Mutating a nanobody against RepB

The starting design was a nanobody modelled against RepB, a replication protein from Bifidobacterium. Residues are numbered sequentially along each chain.

Target: MTIQTIRKKRPLPAKELAEAYGVSVRTIKYWNSQTREDWIDEQATLRESIRAYHDDDGHSWSQTAEHFNMTQGAVRQRAYRARKEREAEAKAARPE

Starting nanobody: QVQLQESGGGLVQAGGSLRLSCAASGRTFSTYTMGWFRQAPGKEREFVAAILAYTGKTKYVDSVKGRFTISRDNSKNTVYLEMNSLKPEDTAVYYCGAMQLGGYGGGYEIVEIYWGQGTQVTVSS

The nanobody's framework residues F37 and F47 lay against the target's T27 and W31. In CDR2, Y54 rested on the target's E42, T45, L46, S49 and F68, while K57 formed salt bridges with the target's D38 and D41. CDR3 reached the target's Y21, W31, Q34 and W39.

All structures here were computed, and every statement about binding comes from a prediction, not a measurement. Each mutant was built from and compared with the working design, the best found so far.

The first mutant, Y54→I/V111→Q, was predicted to weaken binding. Y54 had covered the target's patch around L46 and F68, whereas V111 in CDR3 only grazed the target's I6, R7 and K8. The mutant could not be placed reliably, so its contacts are unknown.

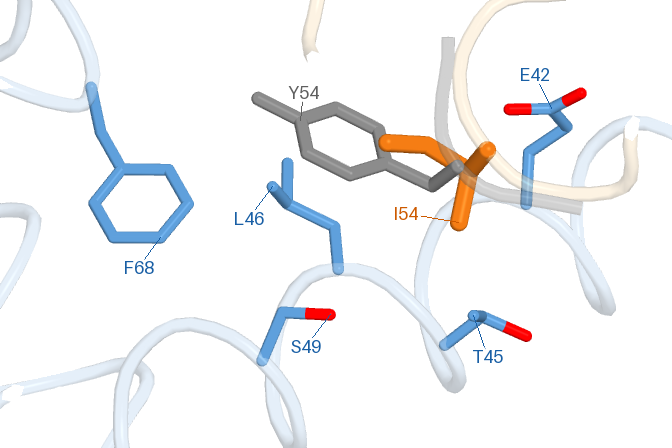
Y54→I beside target E42, T45, L46, S49 and F68, with the old side chain gray, the new one orange and target residues blue. Only one of the repeated predictions is pictured each time, with dashes for its possible hydrogen bonds; the discussion ignores those that don't recur across predictions.

T55→I/Y108→M also weakened predicted binding. In CDR2, isoleucine kept the backbone hydrogen bond to the target's E42 but could not replace the one from threonine's hydroxyl, and the nanobody's K57 lost its salt bridge to D41. M108 lay against the target's W39 as tyrosine had, so the CDR2 losses seem the likelier cause.

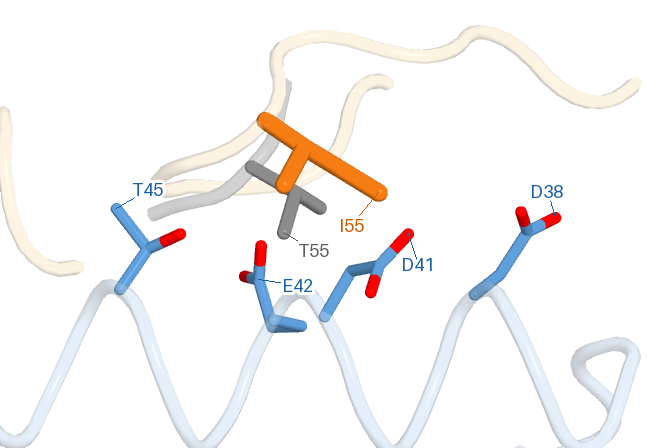
T55→I with target D38, D41, E42 and T45.

With L52→I/T55→V, the prediction was again weaker binding. Both original CDR2 residues had touched the target's E42. Valine resembles threonine without its hydroxyl, but with two mutations and no dependable pose, the cause remained open.

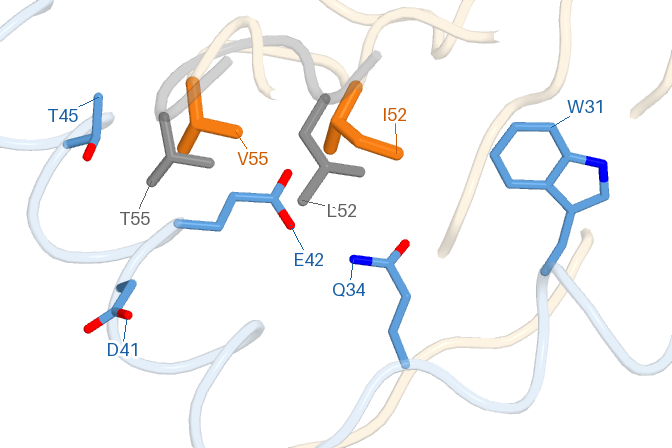
L52→I/T55→V near target W31, Q34, D41, E42 and T45.

T33→M, in CDR1, left predicted binding about the same. Methionine leaned on the target's W31 just as threonine had, finding no new partner for its extra length. The mutation was not kept.

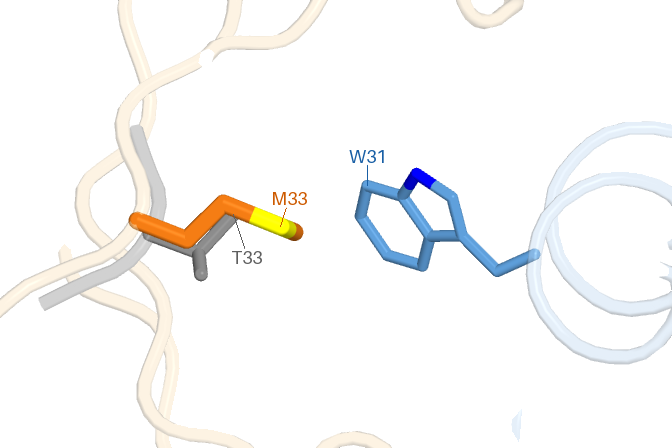
T33→M beside target W31.

Y104→F, in CDR3, was predicted to strengthen binding and entered the working design. Tyrosine had touched the target's Q34 and W39, yet phenylalanine made no lasting contact. The nanobody's K59 and Y60 gained hydrogen bonds to the target's Q34 and Y30, while other contacts disappeared. Any benefit was probably indirect.

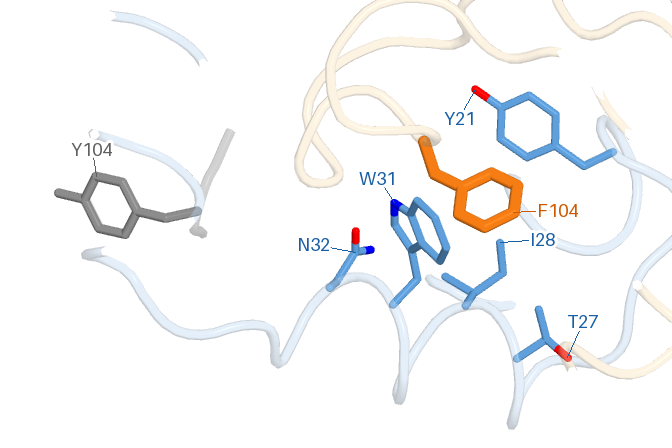
Y104→F with target Y21, T27, I28, W31 and N32, the old binder laid onto the new pose.

The CDR1 pair R27→Y/T33→S lowered predicted binding. Neither residue at position 27 held a steady contact, and serine lost only threonine's faint touch on the target's W31. These small differences do not explain the result.

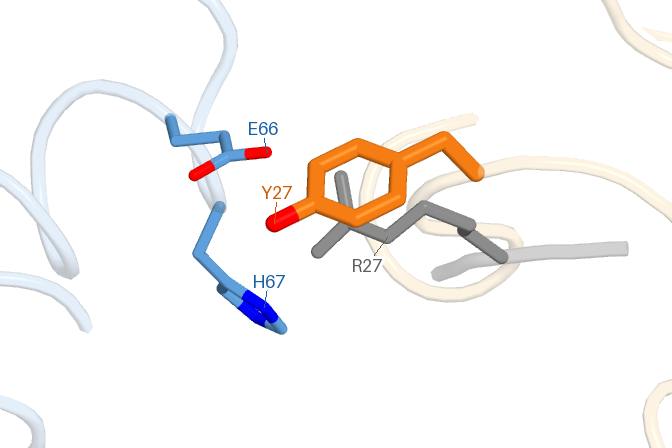
R27→Y near target E66 and H67.

For Y54→L, the prediction was much weaker binding. Leucine still met the target's T45 and L46 but no longer packed against F68 or E42, and the nanobody's neighboring A53 lost its backbone hydrogen bond to E42. This single mutation suggests that the patch needs the reach and flat face of an aromatic ring, beyond mere hydrophobicity.

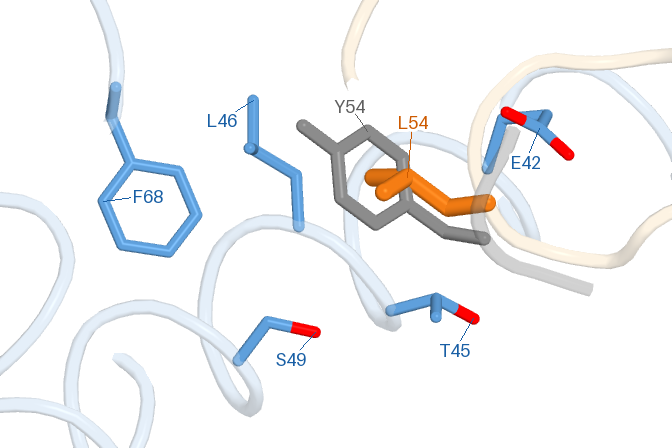
Y54→L with target E42, T45, L46, S49 and F68.

A53→M/Y108→R sharply weakened predicted binding. A53 had bonded to the target's E42 through its backbone, and Y108 had no stable partner at this stage. Crowding in CDR2 or the added charge in CDR3 might be responsible, but no trustworthy pose emerged to settle it.

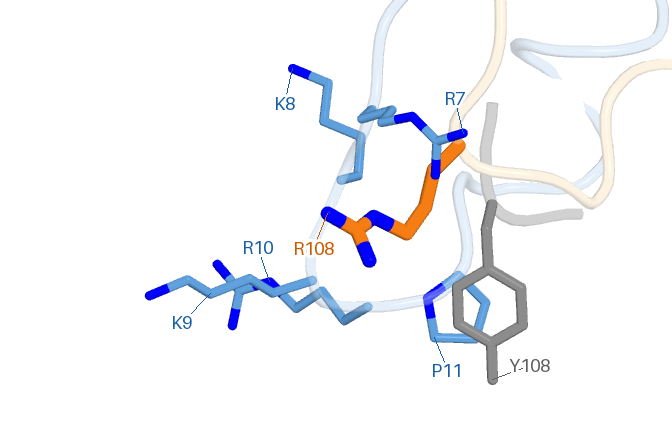
Y108→R near target R7, K8, K9, R10 and P11, the mutant laid onto the earlier design's pose.

Y108→F/I110→V, both in CDR3, was predicted to weaken binding. Position 108 stayed out of steady contact, while the shorter valine lost isoleucine's packing on the target's Y21. That may have mattered, although the salt bridge from the nanobody's E46 to the target's R26 also vanished.

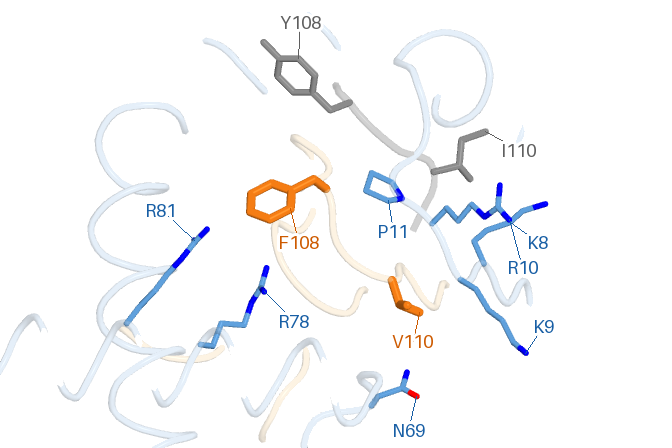
Y108→F/I110→V with target K8, K9, R10, P11, N69, R78 and R81, the old binder laid onto the new pose.

After L52→N/L101→H, predicted binding fell. Asparagine added a hydrogen bond to the target's E42, and histidine in CDR3 brushed E42 where leucine had brushed W39. The nanobody shifted, however, losing A53's bond to E42 and A50's packing on the target's W31. A new hydrogen bond need not be a net gain.

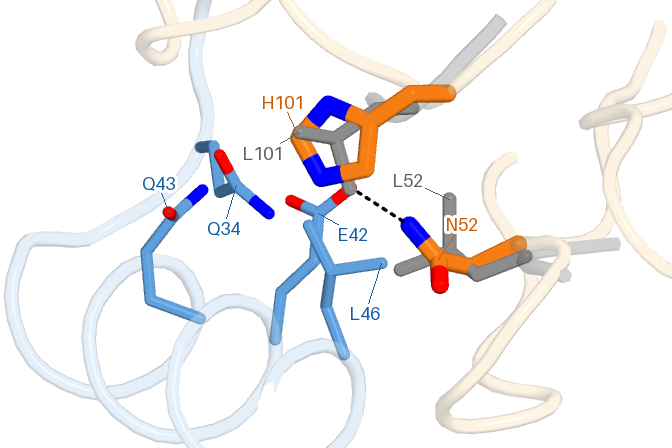
L52→N/L101→H near target Q34, E42, Q43 and L46.

T55→N was likewise predicted to weaken binding. The side-chain hydrogen bond moved from the target's E42 to D41, and packing on D41 was lost. Together with the isoleucine and valine mutants, this suggests that threonine's mix of compact shape and hydroxyl suited this acidic spot.

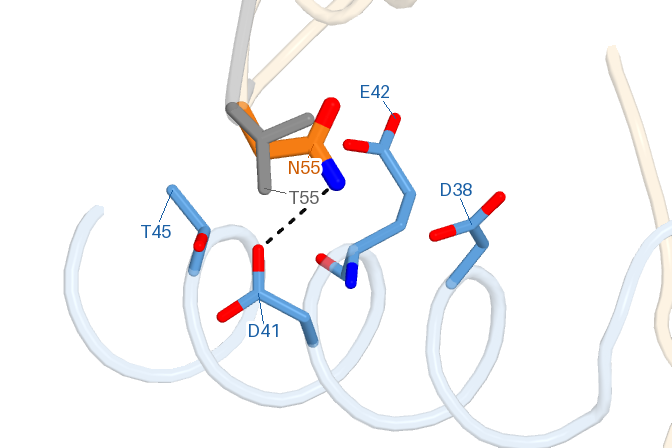
T55→N with target D38, D41, E42 and T45.

L52→R strengthened predicted binding and was carried forward. Leucine had simply rested against the target's E42. Arginine formed a salt bridge with it and hydrogen bonded to both the side chain and backbone of the target's N32, so its length and charge plausibly supplied what asparagine could not. The pose shifted, and the nanobody's framework gave up contacts with the target's S24 and R26. CDR3 now lay along the target's loops around R10 and N69.

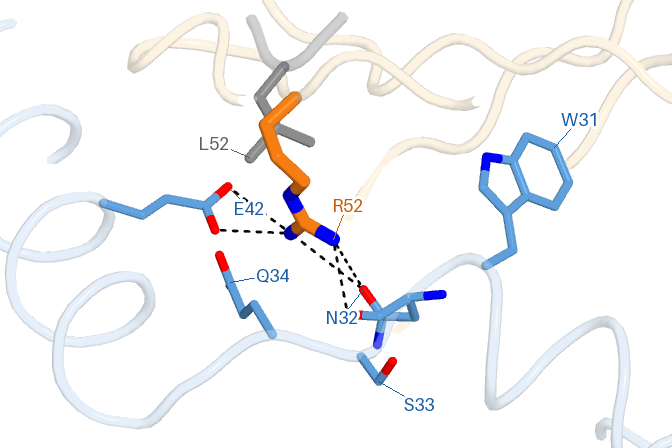
L52→R among target W31, N32, S33, Q34 and E42.

G35→I/V111→T was predicted to bind more weakly. Isoleucine in CDR1 pressed on the target's W31, which glycine had hardly reached. Threonine exchanged valine's packing on the target's R10 and N69 for hydrogen bonds to K8 and N69. The nanobody moved, and its F37 left the target's T27 and W31, perhaps displaced by the bulk at position 35.

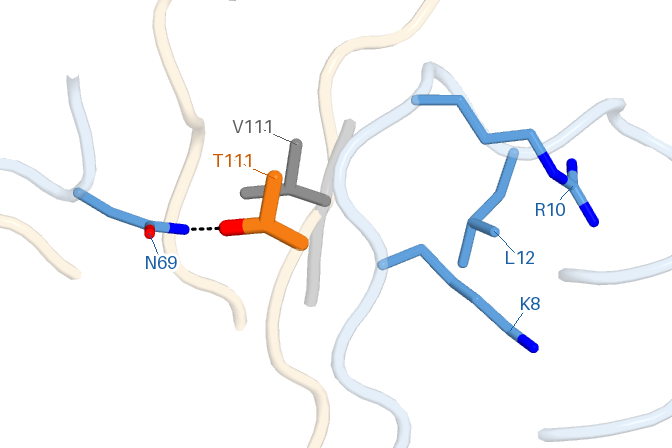
V111→T with target K8, R10, L12 and N69.

E109→R, a charge reversal in CDR3, caused a large drop in predicted binding. Both side chains touched the target's P11, but the pose changed and the nanobody's R52 lost its bonds to the target's N32. P11 follows a run of lysines and arginines, so repulsion is a reasonable inference.

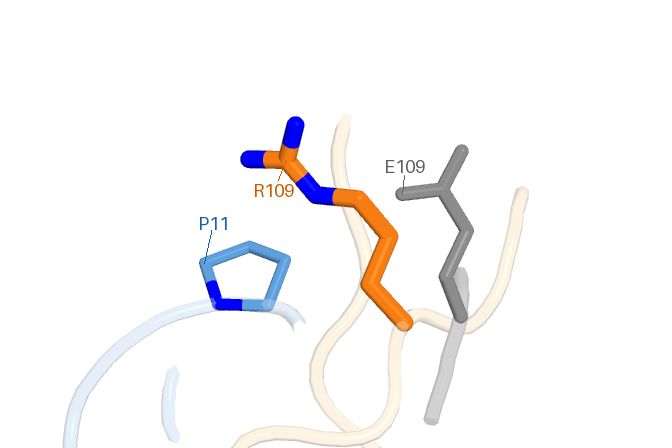
E109→R beside target P11.

K59→G/G105→Y was predicted to weaken binding greatly. In CDR2, lysine had packed on the target's Y30 and hydrogen bonded to Y30 and S33, and glycine kept none of this. The new CDR3 tyrosine reached the target's R36 and W39, but the nanobody shifted and its R52 again let go of N32. Either mutation could have contributed.

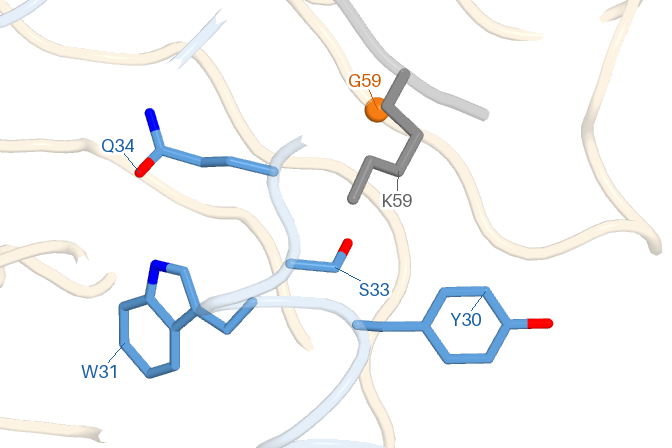
K59→G with target Y30, W31, S33 and Q34.

F104→Y/V111→T was predicted to strengthen binding, and both mutations joined the working design. The restored tyrosine packed on the target's K9, R10 and P11 as phenylalanine had, though it lost T71. Threonine hydrogen bonded to the target's N69, and the nanobody's I113 gained packing on I28. Neither mutation can take sole credit. Both residues had appeared in designs that fared less well, suggesting that their value depended on the pose and accompanying mutations.

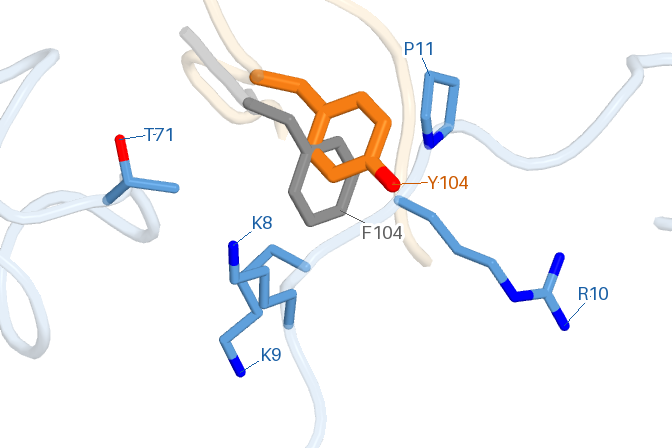
F104→Y near target K8, K9, R10, P11 and T71.

With Y54→S/Y108→S, predicted binding fell steeply. Y54 had covered the target's T45, L46, S49 and F68, and Y108 by now lay on L46 and M70. The serines hydrogen bonded to the target's E42 and N69, respectively, but the packing was gone and the pose moved. Small polar groups were apparently poor substitutes for rings on this largely hydrophobic surface.

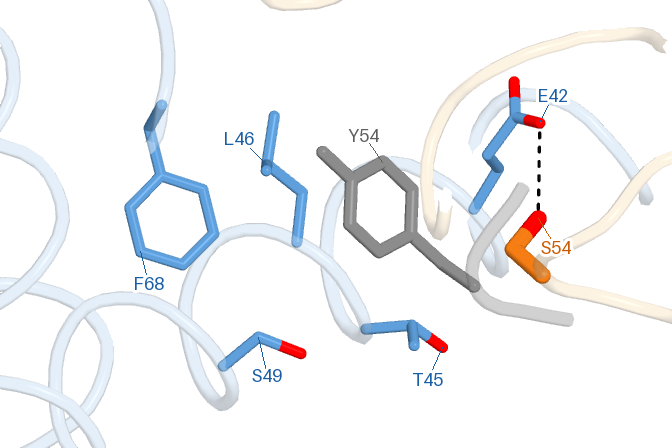
Y54→S with target E42, T45, L46, S49 and F68.

T31→K, in CDR1, was predicted to weaken binding markedly. Threonine had sat against the target's H67 and F68. Lysine kept H67 and bonded to its backbone but lost F68, and as the nanobody shifted, its L101 and W115 lost the target's N69 and V23. The spot probably suits a short side chain better.

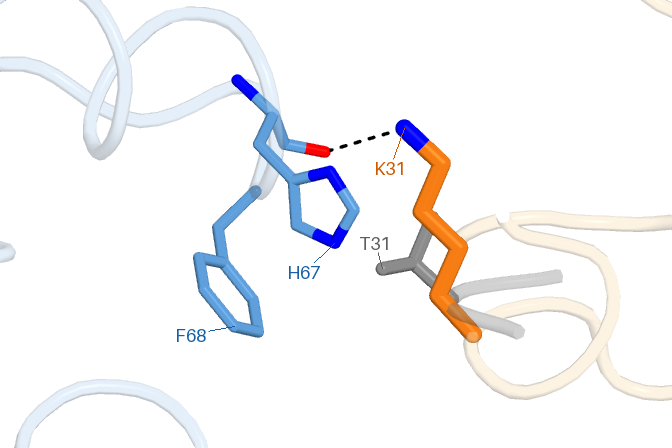
T31→K beside target H67 and F68.

The best design overall came from the F104→Y/V111→T mutant. It differed from the start only by L52→R/V111→T, yet had a confidently modelled interface and was predicted to bind far more strongly.

Final nanobody: QVQLQESGGGLVQAGGSLRLSCAASGRTFSTYTMGWFRQAPGKEREFVAAIRAYTGKTKYVDSVKGRFTISRDNSKNTVYLEMNSLKPEDTAVYYCGAMQLGGYGGGYEITEIYWGQGTQVTVSS

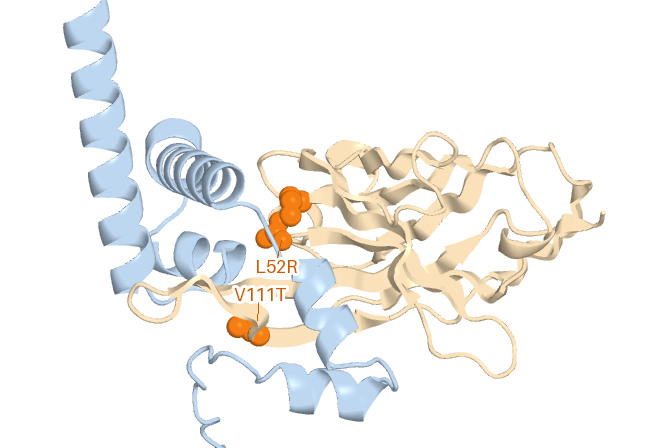
The final complex, with the target pale blue, the nanobody pale orange and side chains that differ from the start as orange spheres.

For this target, the predictions favored a large aromatic side chain at nanobody position 54, covering the target's L46 and F68, and compact threonines at 31 and 55. They favored a long positive side chain at 52, linking the target's E42 and N32. The best design also kept K57 against the target's D38 and D41, K59 against Y30 and S33, and the framework aromatics F37, F47 and W115 around W31. Its CDR3 combined packing by Y104, Y108, I110 and I113 with hydrogen bonds to the target's N69, though those residues were not tested singly in the final pose.

The predictions argued against shrinking Y54 or placing positive charge at 31 or 109 and, less certainly, against adding bulk at 35 or removing K59. A new hydrogen bond was generally not favored when it came at the expense of established packing.